Changes to a minibinder against peptidyl-prolyl cis-trans isomerase C

Target, peptidyl-prolyl cis-trans isomerase C: MSKAAARHILVATEAKCLDLKKQIENGTDFAELARKHSTCPSGKQGGALGTFGRGQMVPEFDQVVFSAPVGEVQMVQTQFGYHLVEVTHRAD

Starting binder: DEEVRNFEAQLAGFAYNLPRGVPEPERFVRRYRRLLERLRGRLESEEEYRAYREMIDMLEEEIRRRA

All structures and binding effects described here are predicted by computer, and none has been measured.

Trial 1. Problem: If we make R5->M + M55->I in the starting binder, do we lose affinity? Solution: Yes, predicted affinity falls sharply. In binder helix 1, methionine keeps arginine's packing against target A48 and L49, trades S42 for G50 and drops the hydrogen bond to Q45. Binder E44 also loses its bond to that glutamine. In helix 3, I55 retains target F80 but not C40. These losses may add up, but neither change can be singled out. The starting binder remains the working design.

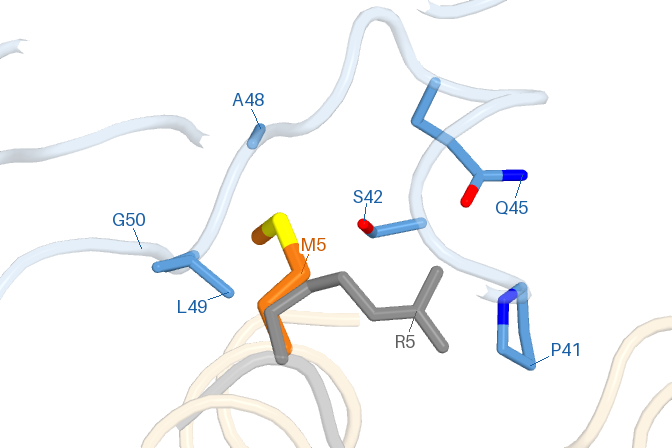
R5->M near target S42, Q45 and L49, with the old side chain gray, the new one orange and target residues blue. Only one of the repeated predictions is pictured each time, with dashes for its possible hydrogen bonds; the discussion ignores those that don't recur across predictions.

Trial 2. Problem: Briefly, what does A12->V + A51->I do to binding? Solution: It is predicted to improve it. In binder helix 1, A12 only grazes target T78, F80 and H83, whereas valine rests against H83. In helix 3, I51 meets target P41 as alanine does, and binder E48 gains a salt bridge to target K44. Larger nonpolar side chains may fill the interface better, though their separate contributions are unknown. Both changes enter the working design.

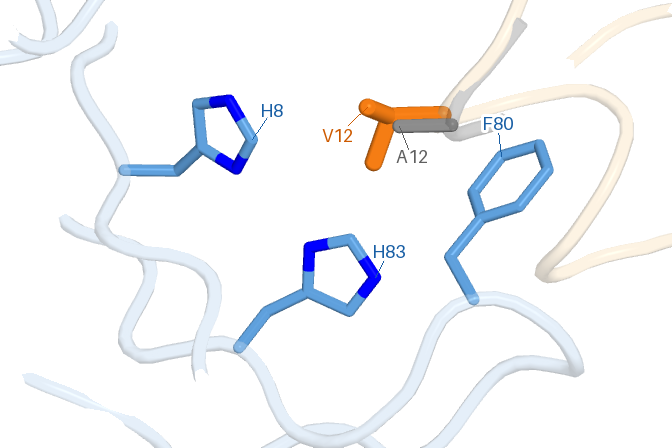
A12->V beside target H8, F80 and H83.

Trial 3. Problem: Does E8->A + A9->T weaken the interaction between binder and target? Solution: Yes, the modelled interaction weakens greatly. In binder helix 1, E8 hydrogen-bonds to target H8 and to both the side chain and backbone of S42. Alanine has no carboxylate to accept these bonds. Binder T9 bonds to the backbone of target L49 and reaches F52, M57 and F61, while binder E2 and N6 each lose a bond to the target backbone. Either the missing glutamate or the bulkier neighbor could be responsible, and neither change is kept.

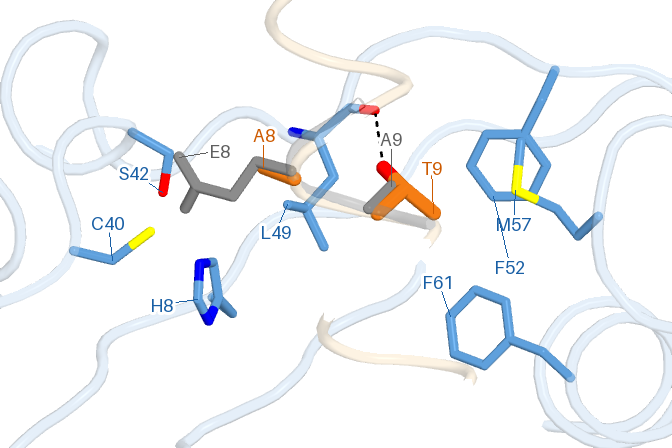
E8->A + A9->T among target H8, S42, L49, F52 and M57.

Trial 4. Problem: Suppose N17->A is introduced into the binder. What happens to its binding? Solution: It is expected to improve. This helix 1 position gives up a hydrogen bond to the backbone of target F61 but still lies against V58 and E60. Binder N6 gains a hydrogen bond to target Q56, and binder Y16 gains contact with target E60. Alanine favors helices and has no amide to strip of water, which may help the helix settle. The working design takes this change.

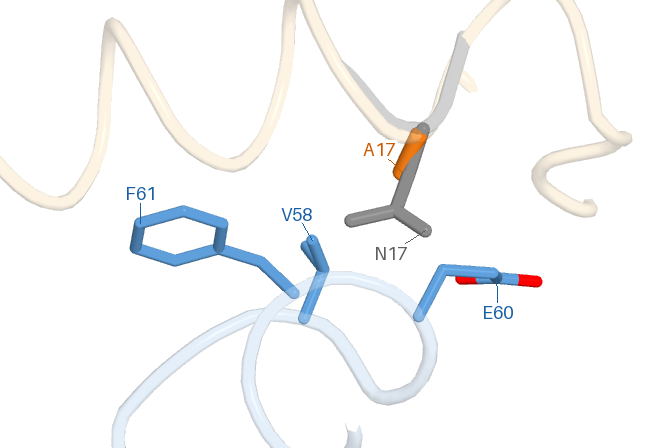
N17->A beside target V58, E60 and F61.

Trial 5. Problem: How is binding affected by E8->K + E44->I? Solution: Very negatively, in the prediction. No reliable bound arrangement emerges, so the new contacts are unknown. Lysine reverses the charge of the binder residue that bonds to target H8 and S42, and isoleucine cannot reproduce the hydrogen bond from binder loop residue E44 to target Q45. Either could plausibly matter, and both are discarded.

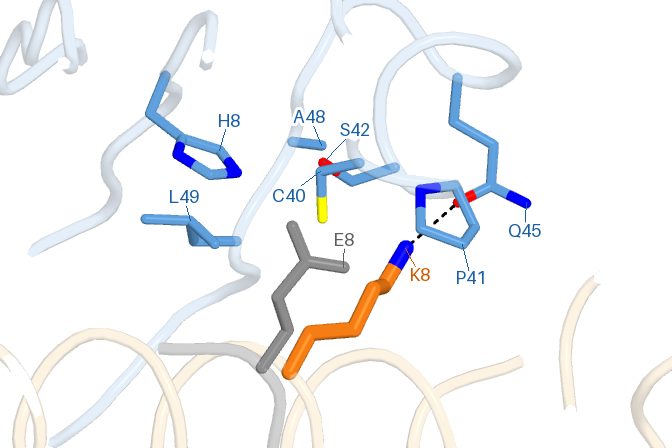
E8->K with target H8, C40, S42 and L49.

Trial 6. Problem: If we make L11->Y, do we lose affinity? Solution: Yes, computed affinity drops steeply. Leucine in binder helix 1 only brushes target F80, while tyrosine packs against it. Binder N6 loses its backbone-to-backbone hydrogen bond with target L49. The larger ring may nudge the helix, but the contacts alone do not explain so large a drop. The working design keeps L11.

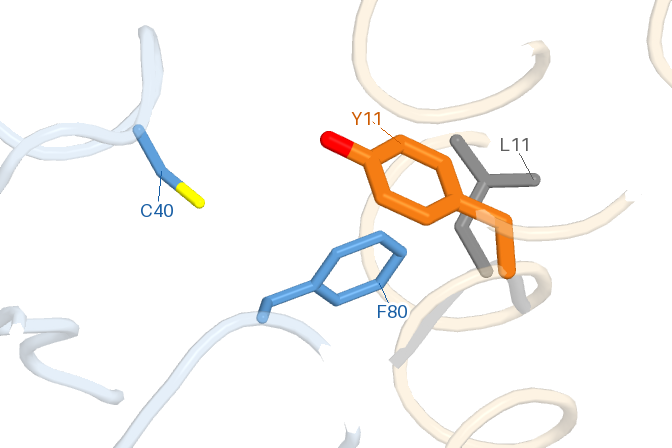
L11->Y near target C40 and F80.

Trial 7. Problem: Briefly, what does L11->M + Y16->L do to binding? Solution: It impairs predicted binding. In binder helix 1, M11 is as marginal to target F80 as leucine is. Binder Y16, however, spans target E60, F61, V64 and V76, whereas L16 reaches only V76 and T78. Binder L59 also loses target Q79. Removing the broad ring from a largely nonpolar patch seems the likelier cause, though the pairing leaves this unproven. Neither change is kept.

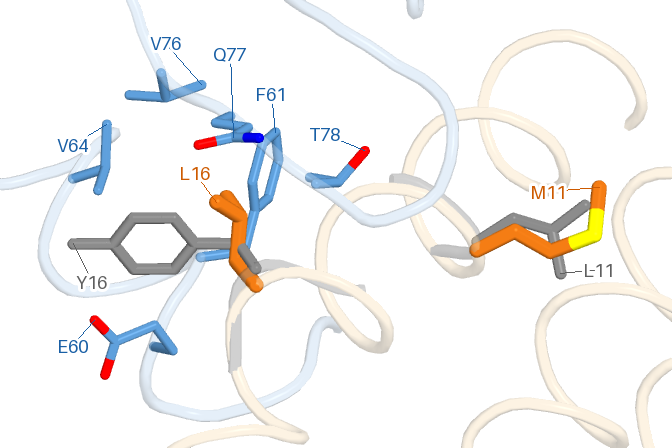
L11->M + Y16->L with target E60, F61, V64, V76 and T78.

Trial 8. Problem: Does E8->V + A9->I weaken the interaction? Solution: Yes, it is predicted to be much weaker. Binder V8 touches only target L49, leaving H8 and S42 without glutamate's hydrogen bonds. Binder I9 adds target F52 and F61 to alanine's contacts with L49 and M57, but binder N6 loses its bonds to the target backbone at L49 and T51. Extra nonpolar contact apparently cannot replace this polar network. The working design is unchanged.

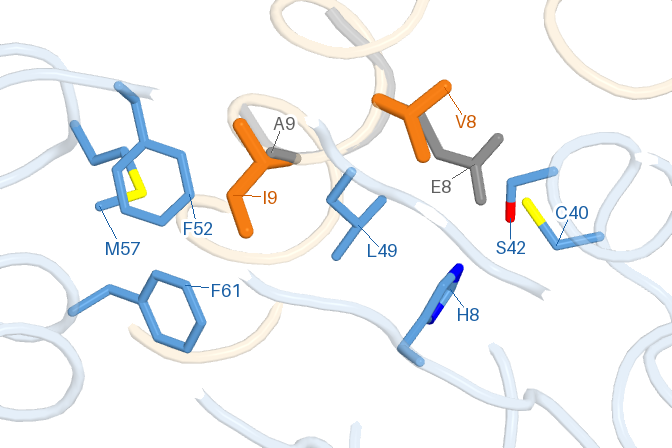
E8->V + A9->I among target H8, S42, L49, F52 and F61.

Trial 9. Problem: Suppose E48->D is introduced. What happens to binding? Solution: Little change is expected. In binder helix 3, the shorter aspartate preserves both the contact with target P41 and the salt bridge to K44, so either acid seems to serve. Binder E44 also pairs with that lysine, without evident benefit. The working design keeps E48.

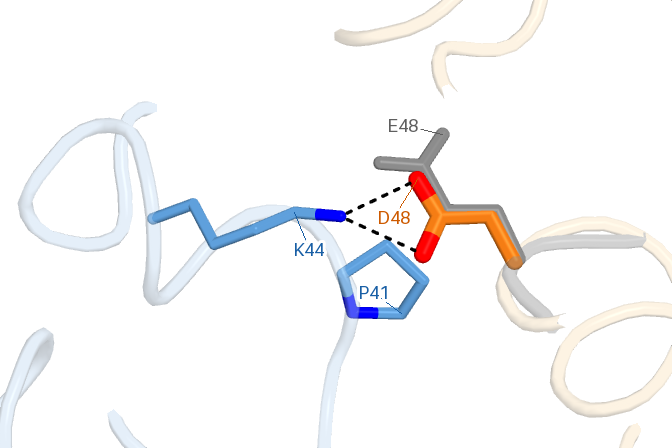
E48->D beside target P41 and K44.

Trial 10. Problem: How is binding affected by A9->E? Solution: Negatively, as modelled. Binder A9 sits against target L49 and M57, and glutamate extends to F52 and F61 as well. Binder F14 gains target V58, but binder Q10 loses target M57, and binder N6 loses hydrogen bonds to target L49 and Q56. A larger, charged side chain probably fits this hydrophobic patch poorly. Alanine stays.

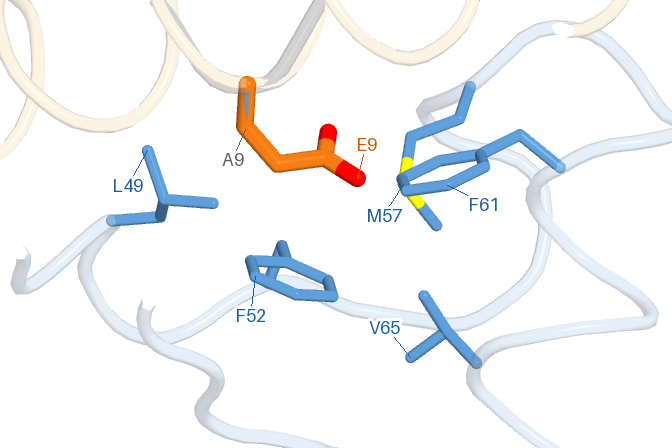
A9->E among target L49, F52, M57 and F61.

Trial 11. Problem: If we make I51->Y, do we lose affinity? Solution: No, predicted affinity holds about level. Isoleucine in binder helix 3 contacts only target P41. Tyrosine also covers target T39 and C40 and hydrogen-bonds to the side chain and backbone of T39. These bonds may merely replace ones made with water. The working design keeps I51.

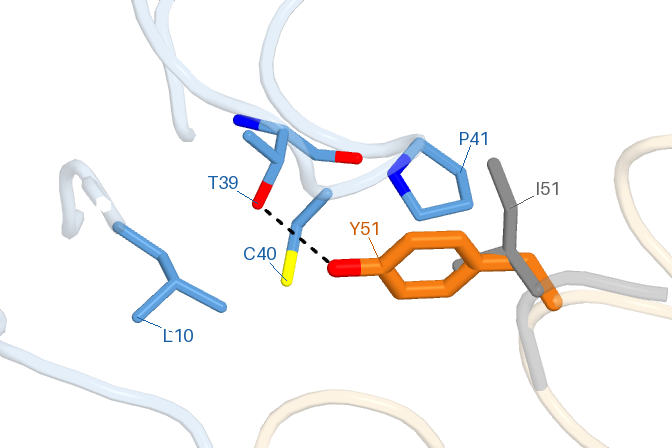
I51->Y beside target T39, C40 and P41.

Trial 12. Problem: Briefly, what does E2->R + Q10->M do to binding? Solution: It has essentially no computed effect. Near the start of binder helix 1, arginine loses glutamate's hydrogen bond to the backbone of target T51, while M10 meets target M57 as glutamine does. The backbone-to-backbone bond between binder N6 and target L49 also disappears. Both bonds appear dispensable here, unless methionine compensates. Neither change is adopted.

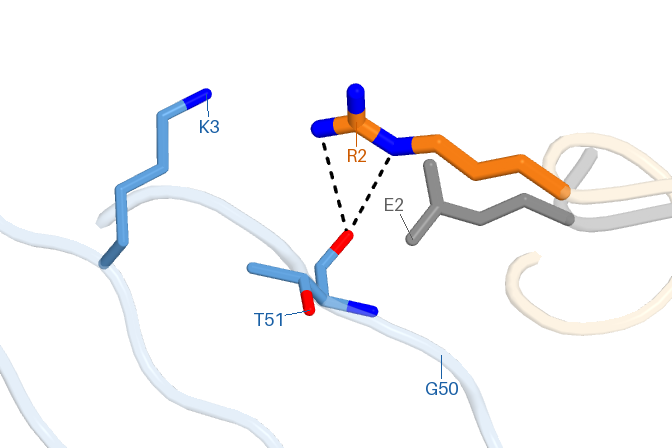
E2->R near target K3, G50 and T51.

Trial 13. Problem: Does E62->D weaken the interaction? Solution: No, the modelled interaction is essentially unaffected. Either acid in binder helix 3 lies against target Q79, suggesting that the extra length matters little. Binder L59 loses its own contact with that glutamine at no apparent cost. The working design keeps E62.

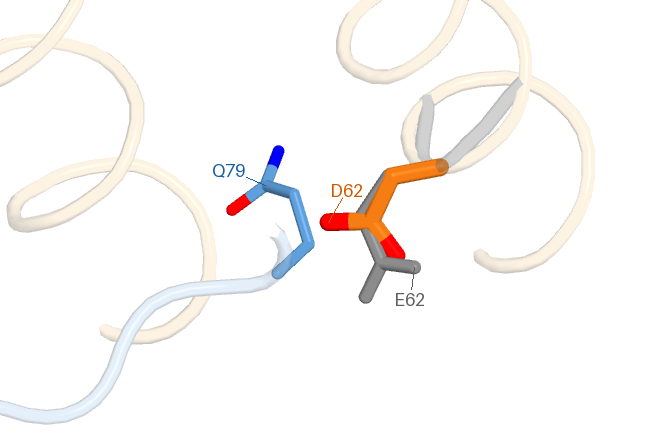
E62->D beside target Q79.

Trial 14. Problem: Suppose Y52->N is introduced. What happens to binding? Solution: Hardly any change is predicted. Tyrosine in binder helix 3 leans on target P41, which the small, polar asparagine scarcely reaches. Binder E48 and I51 also cover that proline, perhaps making the ring redundant. The change is not carried forward.

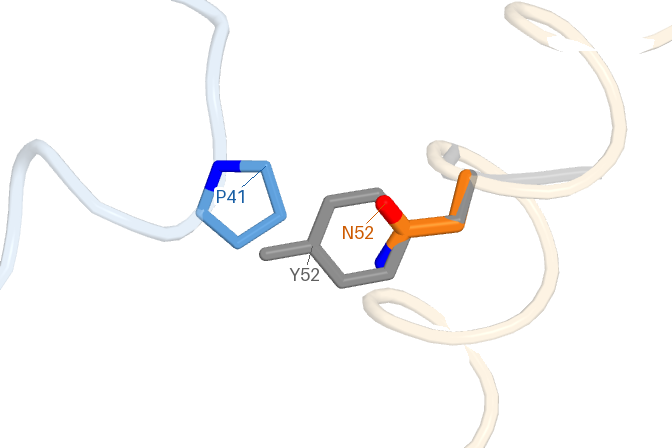
Y52->N beside target P41.

Trial 15. Problem: How is binding affected by L18->F + Y32->E? Solution: It isn't, really, according to the prediction. Binder L18 in helix 1 only skims target Q79, as binder Y32 in helix 2 does target V58, and neither replacement makes lasting contact. Binder Q10 gains a bond to the backbone of target Q56, and binder R20 a salt bridge to target E60, while binder N6 loses its backbone pairing with target L49. Both changed positions seem peripheral, and the working design stays as it is.

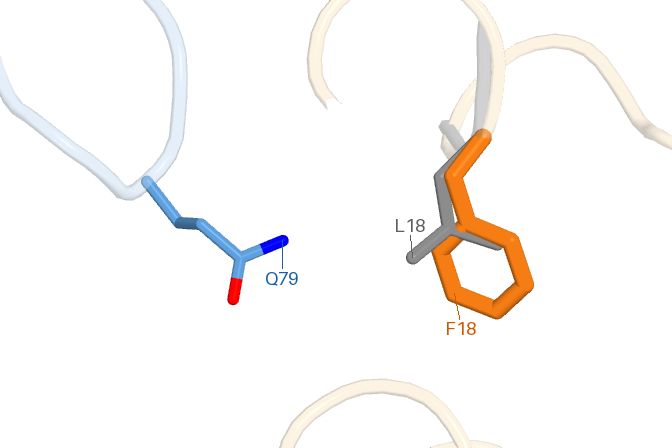
L18->F with target Q79.

Trial 16. Problem: If we make R5->W + L59->F, do we lose affinity? Solution: No, computed affinity stays about the same. Binder W5 lacks arginine's hydrogen bond to target Q45 but lies across Q45, A48, L49 and G50. In binder helix 3, F59 keeps leucine's contacts with target Q79 and F80. Binder A9 gains target F52, while binder M55 and E62 lose target C40 and Q79, respectively. Broad aromatic packing may offset the losses. Neither change is adopted.

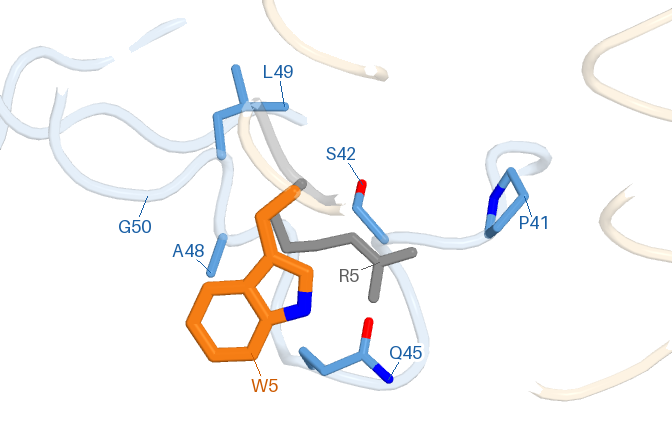
R5->W near target Q45, A48, L49 and G50.

Trial 17. Problem: Briefly, what does E2->R + Y16->Q do to binding? Solution: It is predicted to impair it. Binder R2 lets go of target T51, and binder N6 loses its backbone pairing with target L49. Binder Q16 retains target F61 and V76 but not E60 or V64. Since E2->R is tolerated with a different partner in trial 12, the missing aromatic ring is the likelier cause. Both changes are discarded.

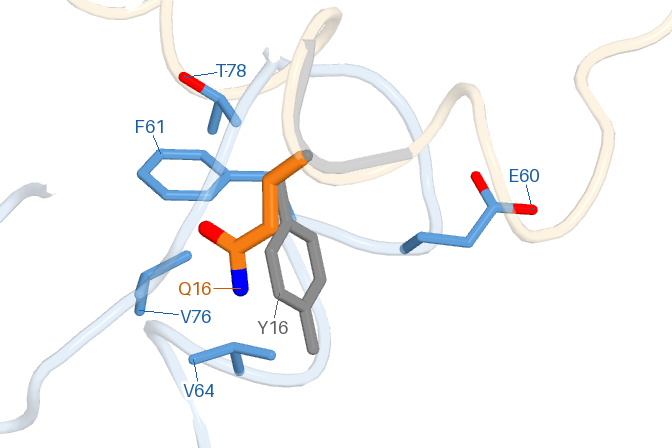
Y16->Q among target E60, F61, V64 and V76.

The best design overall, predicted to bind better than the start, carries A12->V + N17->A + A51->I: DEEVRNFEAQLVGFAYALPRGVPEPERFVRRYRRLLERLRGRLESEEEYRIYREMIDMLEEEIRRRA

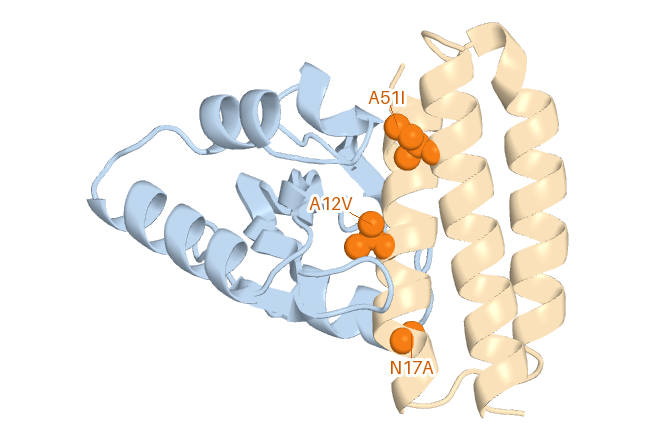
The whole final complex, with the target pale blue, the binder pale orange and side chains that differ from the start as orange spheres.

For this target, the predictions favor an interface led by binder helix 1. They point to glutamate at position 8 to bond with target H8 and S42, and an aromatic ring at 16 to cover target F61, V64 and V76, though both inferences rest on paired changes. They favor small alanines at binder positions 9, facing target L49 and M57, and 17, facing target V58 and E60. Binder V12 and I51 are favored together, against target H83 and P41. Helix 3 adds nonpolar packing on target F80 and tolerates aspartate at binder position 48 or 62, tyrosine at 51 or asparagine at 52.

The predictions argue against glutamate at binder position 9, tyrosine at 11, the pair R5->M + M55->I, and combinations that remove binder E8 or Y16. Additional contacts alone do not reliably improve predicted binding.